# Designing a nanobody against azurin

The target is azurin from Advenella: MKMKSQLVCAVLLSAAPLLGWAQSCEVTVESSDTMRYSMRSISVPKSCETFKVTLKHTGRMPKTAMGHNWVLGKSSEIDAIIKDGQKAGSEHDFLKPDDTRIIAKTALIGGGETADTTITTSNLKPGESYTFICSYPGHWSMMRGTLKLEA

The starting nanobody, numbered sequentially along its chain, is: QVQLQESGGGLVQAGGSLRLSCTVSGRTSSTIFMGWFRQAAGKGREFVAAMLSEDGSTYHTDSVKGRFTISKDSAKNTMYLQMNSLKPEDTAVYYCAHLGDTTSGGLIYAYYNWGQGTQVTVSS

Predicted starting complex, target first:
Amino acid sequence: MKMKSQLVCAVLLSAAPLLGWAQSCEVTVESSDTMRYSMRSISVPKSCETFKVTLKHTGRMPKTAMGHNWVLGKSSEIDAIIKDGQKAGSEHDFLKPDDTRIIAKTALIGGGETADTTITTSNLKPGESYTFICSYPGHWSMMRGTLKLEA
Amino acid sequence: QVQLQESGGGLVQAGGSLRLSCTVSGRTSSTIFMGWFRQAAGKGREFVAAMLSEDGSTYHTDSVKGRFTISKDSAKNTMYLQMNSLKPEDTAVYYCAHLGDTTSGGLIYAYYNWGQGTQVTVSS
């Protein structure tokens, strides 16, 4: 009776692990002269210790006219981050210096440029709502999305 | 207080042309660009074309490149969008946009001003 149970365990172990476990701990977000991000939602796998966000500006307009960044905060705090960023002005990429509410941010970039940032996943809480925006004046109403930590 | 007034929208058959105008009035301390955005029903507002104040460079979104031309008449304080070879996909409300900056309390602010919009409808 004991020999047949060992055979079943070996078959089950060989079939499962190779297909479903290639998780990416990074994402590329495109932004453009159309004042839009390429995606409205980002899910961070719980298995990632860190998560990299790469922002590409696929347009041609300069930073001074159509600048984009990717800025993450709690959804409950994002409006305050935006307001304080407006006051900080262009020399600070329209973000308050040392704003502890900002979880991650890229530099402000123009057409043809790329920037990135890394999120430490332990700084995210399951069930908490996070929002990403572009801080450039007038962009955040069209350039926004949600981020969550997957269960 | 920049004020923007669009005109020239209307109904046109596919393959036709329209010319939109945006008359600019009011006081501004600086202009970064003037341009056009559009919003189709059920969609977000999207960039169409812009002209930078700094050097007069023009930019067009890919879907309109070669068909739409942005231009200005500085004597009339008017910006134009010439729209040729119109397609049903071009149906939208078109907005004139002004991106400017100003100084308040020693800080520099950038801000958009928008017109009320003009409807362009392209029938198939």

Every structure and outcome here is a computed prediction, untested by experiment.

## Mutant 1

How do the nanobody mutations I32M + A110F fare against the starting design, our baseline?

Prediction: The mutant underperforms in silico. In the baseline, the binder's Ile32 (CDR1) touches target Ala65, and its Ala110 (CDR3) touches target Pro137. With a flexible methionine and a bulky ring there, no reliable binding arrangement emerges, so new contacts cannot be read.

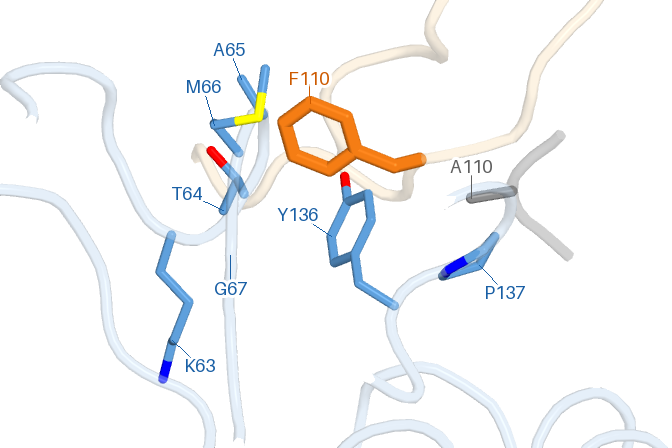
A110F overlaid on the baseline pose near target Ala65, Tyr136 and Pro137, with the old side chain gray, the new one orange and target residues blue. Only one of the repeated predictions is pictured each time, with dashes for its possible hydrogen bonds; the text goes by what most predictions agree on, which may be fewer bonds.

## Mutant 2

What happens with Y59W + Y109R?

Prediction: The calculation disfavors the pair. Binder Tyr59 (CDR2) originally lies against target Arg60 and Met61, and binder Tyr109 (CDR3) against target Gln86 and Lys87. Arginine near that lysine might be repelled, but the mutant's placement is too uncertain to tell.

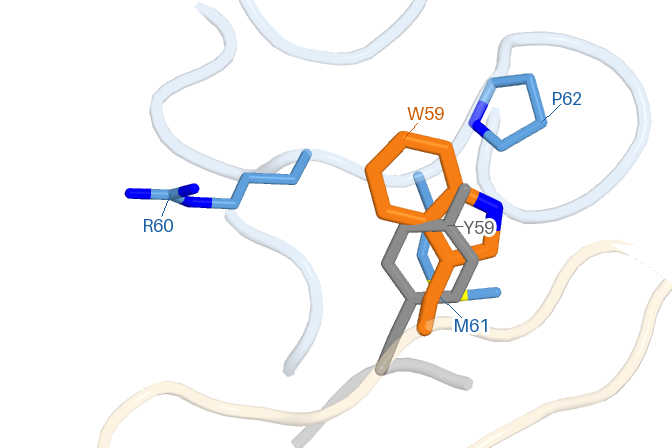
Y59W beside target Arg60, Met61 and Pro62.

## Mutant 3

How does I32Y + A50W + Y59W + L107E compare?

Prediction: It underperforms, with no dependable docking. Glutamate could in principle complement target Lys87, which the binder's Leu107 (CDR3) touches. However, replacing its small Ala50 (CDR2) with tryptophan may crowd target Met61.

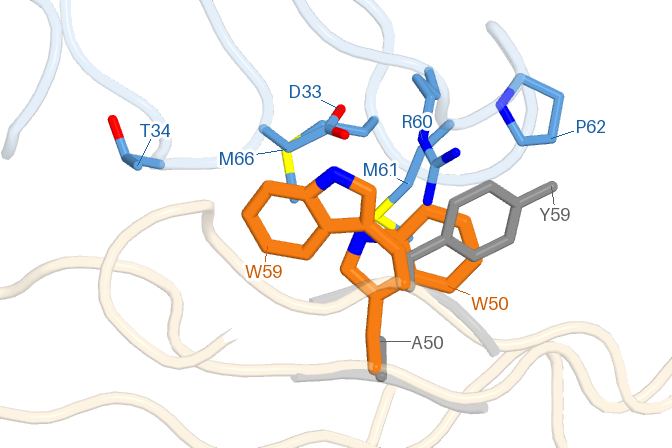
Y59W and A50W overlaid on the baseline pose near target Arg60, Met61 and Pro62.

## Mutant 4

What comes of Y59K + A110V?

Prediction: This mutant is disfavored, and its position is unresolved. Lysine removes the binder's ring beside target Arg60 and brings a like charge, a plausible cost that cannot be separated from valine's effect near target Pro137.

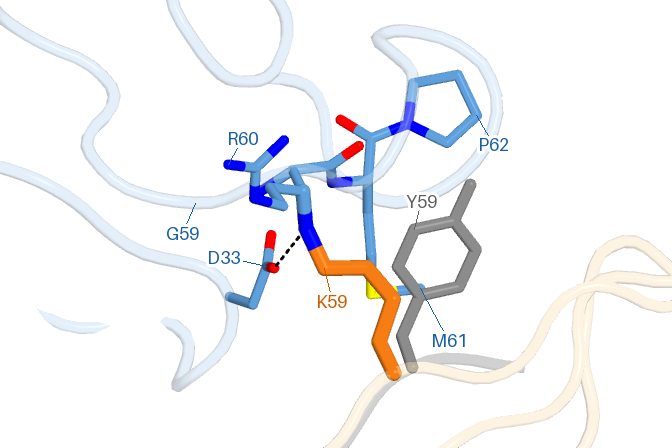
Y59K near target Asp33, Arg60 and Met61.

## Mutant 5

What about L107R + Y109W, both in CDR3?

Prediction: The pair underperforms in silico. Both original side chains touch target Lys87, so added positive charge may be unwelcome, though no trustworthy complex is available to confirm it.

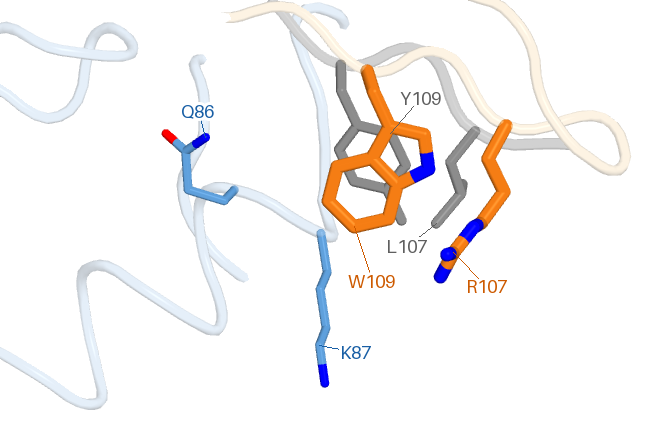
L107R and Y109W overlaid on the baseline pose beside target Gln86 and Lys87.

## Mutant 6

Where does F33M + S53P + L107T + Y111F land?

Prediction: The calculation disfavors it and cannot place it reliably. The binder gives up Phe33 (CDR1), whose ring meets target Met61 and Ala65, and shortens residue 107. Its Ser53 has no lasting contact and Tyr111 only grazes target Pro137, although proline could reshape CDR2.

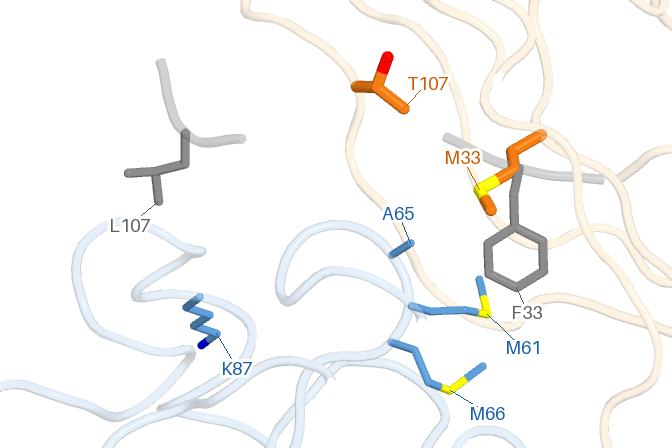
F33M and L107T with target Met61, Ala65 and Lys87.

## Mutant 7

What follows from A50K + Y59F + Y109I + A110I?

Prediction: The mutant underperforms, and its docking is uncertain. Lysine puts a charge where the binder's alanine meets the nonpolar target Met61. That may be costly, but the accompanying mutations obscure the cause.

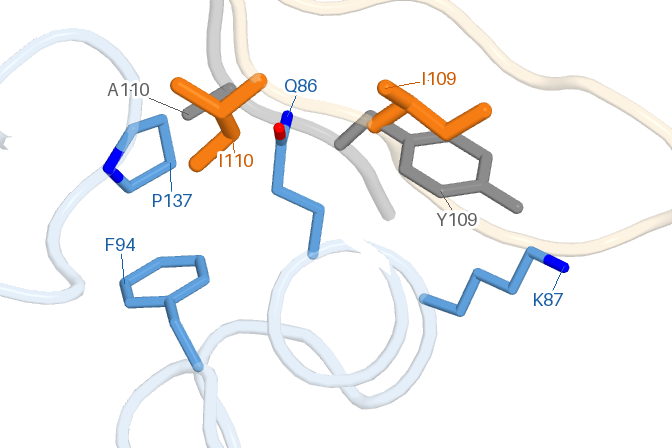
A110I and Y109I near target Gln86, Lys87, Phe94 and Pro137.

## Mutant 8

How is I32P + A50Y + Y59L + L107I judged?

Prediction: It is disfavored, with no well-defined complex. Proline constrains the binder's CDR1 near target Ala65, while residue 50 gains a ring and residue 59 loses one, possibly spoiling the fit around target Met61.

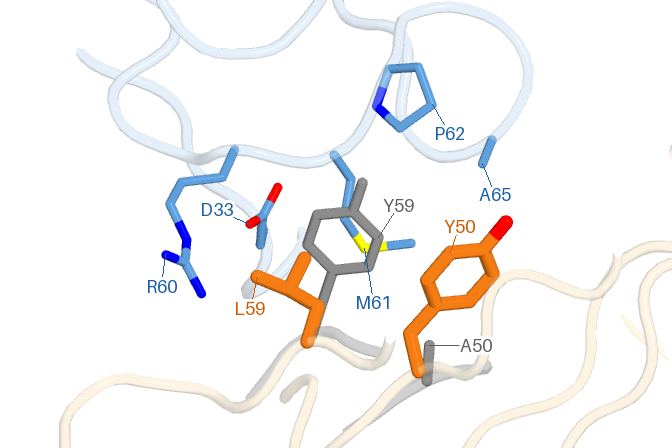
Y59L and A50Y overlaid on the baseline pose around target Arg60 and Met61.

## Mutant 9

What does F33S + Y59I + L99Y + Y111W do?

Prediction: It underperforms in silico. The binder loses rings that touch target Met61 and enlarges Leu99 (CDR3), which meets target Ala65 and Tyr136. Lost nonpolar contact or crowding could contribute, but the modelled arrangement is unreliable.

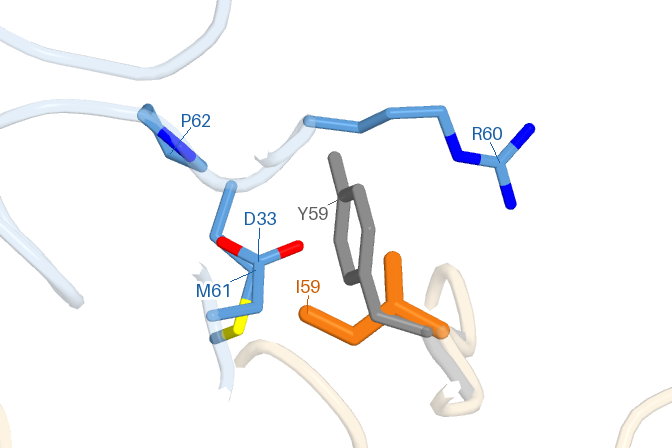
Y59I overlaid on the baseline pose near target Arg60, Met61 and Pro62.

## Mutant 10

How does I32L + L107N + I108L + Y112N perform?

Prediction: The calculation disfavors it and finds no convincing placement. The binder's Tyr112 (CDR3) originally covers target Met35, Pro137, Gly138 and His139, hydrogen-bonding to the histidine. A small, polar asparagine probably cannot replace that surface. Binder Ile108 only brushes target Gly89.

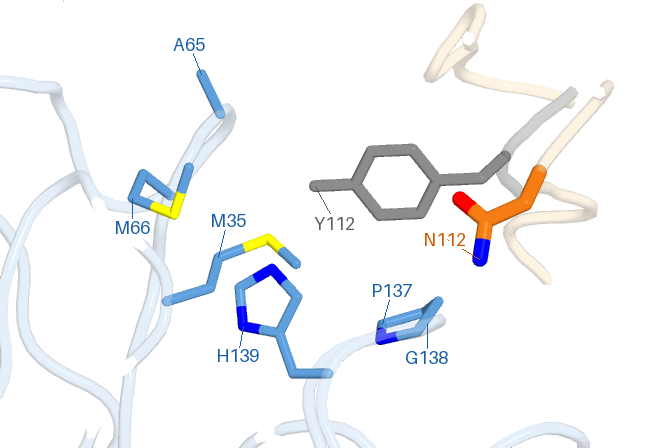
Y112N near target Met35, Pro137, Gly138 and His139.

## Mutant 11

What results from I32M + F33Y, both in CDR1?

Prediction: The pair underperforms, without a clear docking position. Tyrosine adds a hydroxyl near the nonpolar target Met61 and Ala65. Since I32M also appears in mutant 1, either mutation could be responsible.

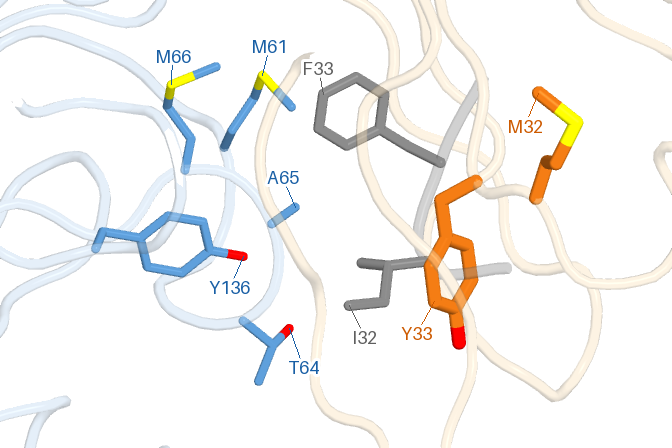
F33Y and I32M near target Met61, Ala65 and Met66.

## Mutant 12

What happens with L52I + L99Q + I108K + A110L?

Prediction: This mutant outperforms by a wide margin, and all four mutations enter the baseline. Where alanine touched only target Pro137, the binder's Leu110 also reaches target Phe94 and Tyr136, plausibly filling a hydrophobic patch. Binder Gln99 gives up target Ala65 but hydrogen-bonds to Tyr136.

The binder's Ile52 (CDR2) retains contact with target Pro62, its Lys108 skims target Gln86, and its Tyr112 loses target Pro137. The gain belongs to the set as a whole.

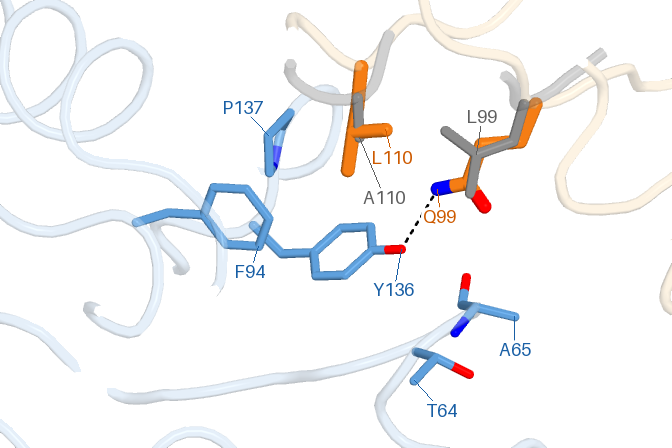
A110L and L99Q with target Phe94, Tyr136 and Pro137.

## Mutant 13

How does F33L + Y59W + L110I + Y112D compare?

Prediction: It is strongly disfavored and cannot be placed with confidence. The binder loses Phe33, now against target Met61 and Met66, and swaps its ring beside target Met35 for a charged aspartate. Both may cost nonpolar contact, as may reshaping residues 59 and 110.

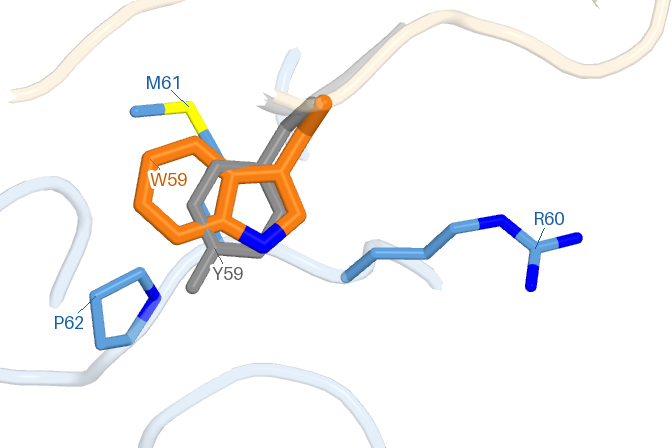
Y59W overlaid on the baseline pose beside target Arg60, Met61 and Pro62.

## Mutant 14

What about F33M + Y59F?

Prediction: The mutant performs about equally, so the baseline stays. Binder Phe59 keeps tyrosine's contacts with target Arg60, Met61 and Pro62, suggesting the hydroxyl is dispensable. Binder Met33 holds target Met61 and trades Met66 for Ala65.

Elsewhere, the binder's His60 gains a backbone hydrogen bond with target Arg60, while its Ile32 leaves target Ala65 and its Tyr112 stops hydrogen-bonding to target His139.

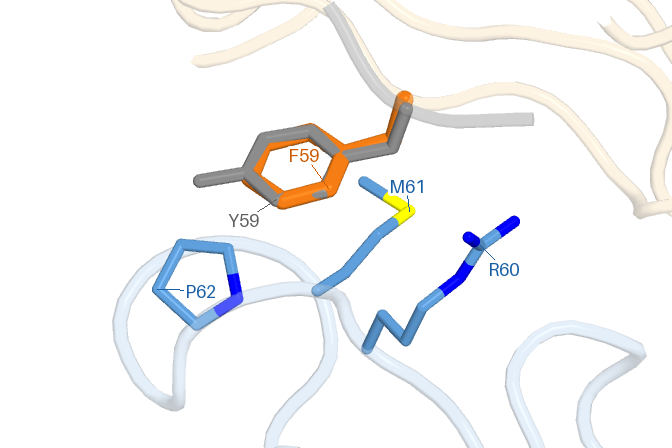
Y59F beside target Arg60, Met61 and Pro62.

## Mutant 15

What comes of T103K + Y112F, both in CDR3?

Prediction: The calculation favors the pair, which joins the baseline. The binder's Phe112 stays against target Met35 and Gly138 but loses target His139, hydrogen bond included, so the ring seems to matter more than the hydroxyl. Binder residue 103 makes no persistent contact before or after.

In the framework, binder Trp114 now meets target Met142, and binder His60 forms a backbone hydrogen bond with target Arg60.

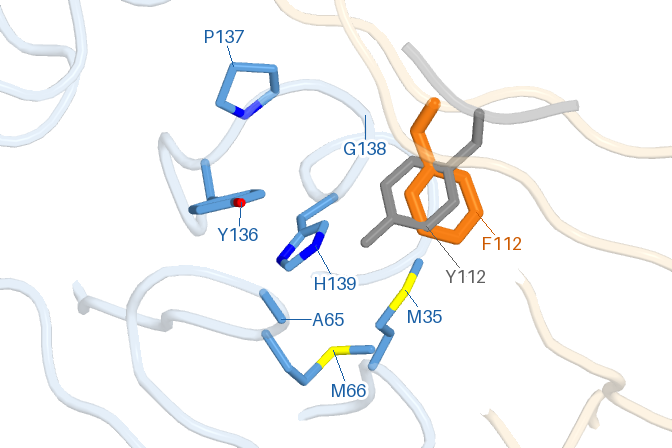
Y112F near target Met35, Gly138 and His139.

## Mutant 16

Where does Y59W + F112Y land?

Prediction: It underperforms heavily. The binder's Trp59 keeps target Arg60 and Met61 but loses Pro62, while its Tyr112 adds target Pro137 without recovering the hydrogen bond to His139. In the framework, Phe37 loses target Thr34, and Phe47 loses target Asp33 and a backbone hydrogen bond with Thr34. The larger ring at 59 may shift the binder, though it is never tested alone.

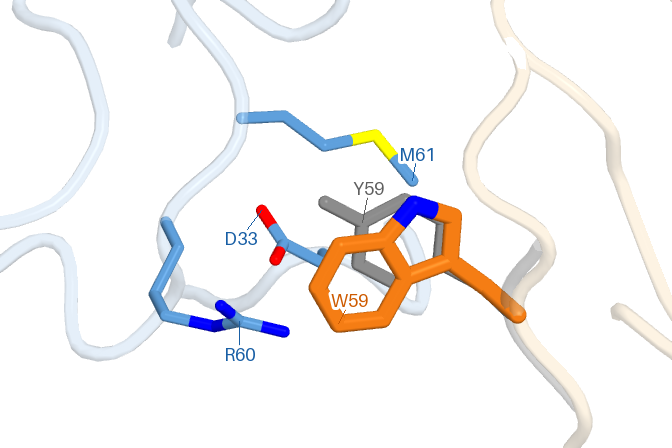
Y59W near target Asp33, Arg60 and Met61, with the previous binder overlaid on the new pose.

## Mutant 17

How does I52F + L110V fare?

Prediction: The calculation strongly disfavors it. The binder's shorter Val110 retains only target Pro137, losing Phe94 and Tyr136, which suggests leucine's reach matters. Binder residue 52, by now against target Ala65, adds Met61 as phenylalanine and may displace its neighbors. Binder Ala50 loses target Met61, Phe33 loses target Met66, and Phe47 loses its backbone hydrogen bond with target Thr34.

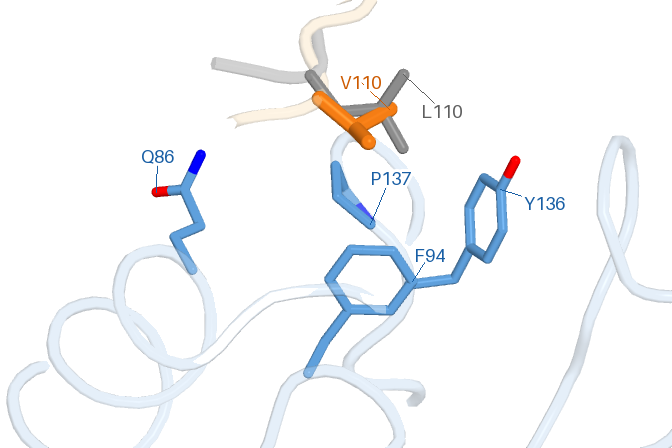
L110V near target Phe94, Tyr136 and Pro137.

## Mutant 18

What does Q99L + T102V do?

Prediction: The mutant outperforms in silico, and both mutations are kept. The binder's restored Leu99 rests against target Tyr136 without glutamine's hydrogen bond, suggesting nonpolar contact suffices. Its residue 102 (CDR3) has no lasting contact in either form, so the contacts do not fully explain the gain.

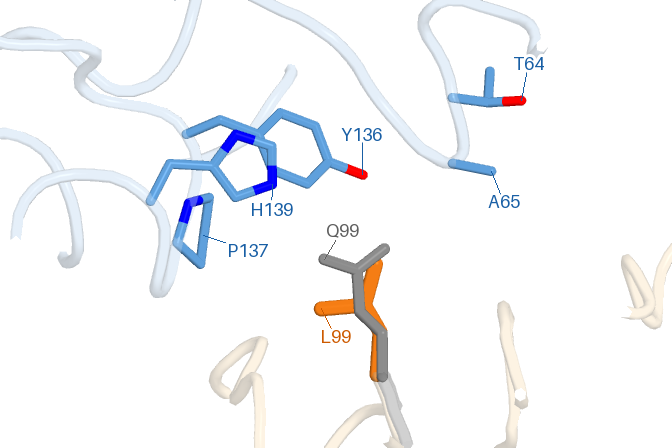
Q99L near target Ala65, Tyr136 and Pro137.

## What this target wants

Mutant 18 is the best design overall, far outperforming the start in silico with a confidently modelled interface. It carries L52I + T102V + T103K + I108K + A110L + Y112F.

Its sequence is: QVQLQESGGGLVQAGGSLRLSCTVSGRTSSTIFMGWFRQAAGKGREFVAAMISEDGSTYHTDSVKGRFTISKDSAKNTMYLQMNSLKPEDTAVYYCAHLGDVKSGGLKYLYFNWGQGTQVTVSS

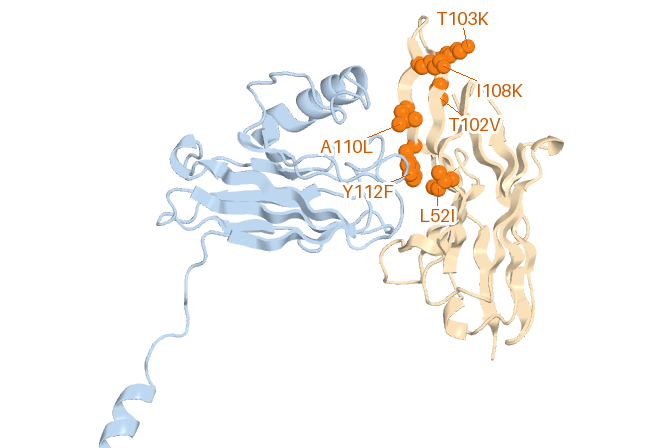
The final complex, with azurin pale blue, the nanobody pale orange and side chains that differ from the start as orange spheres.

The predictions favor nonpolar coverage of azurin's loops, although every comparison involves combined mutations. In CDR3, they favor leucine at 110 against target Phe94 and Pro137, leucine at 99 against target Tyr136, and phenylalanine at 112 against target Met35 and Gly138.

Around target Met61 and Ala65, the favored binder keeps Ile32, Phe33, a small Ala50, an aliphatic residue at 52 and tyrosine at 59. Methionine at 33 with phenylalanine at 59 is tolerated. The framework also contributes: Phe37, Arg45 and Phe47 hold the target's Asp33 to Arg36 stretch, Trp114 meets target Met142, and Asp62 forms a salt bridge with target Arg60.

The calculation disfavors combinations containing tryptophan or a nonaromatic residue at binder position 59, bulk at 50, valine, isoleucine or phenylalanine at 110, or a small polar residue at 112.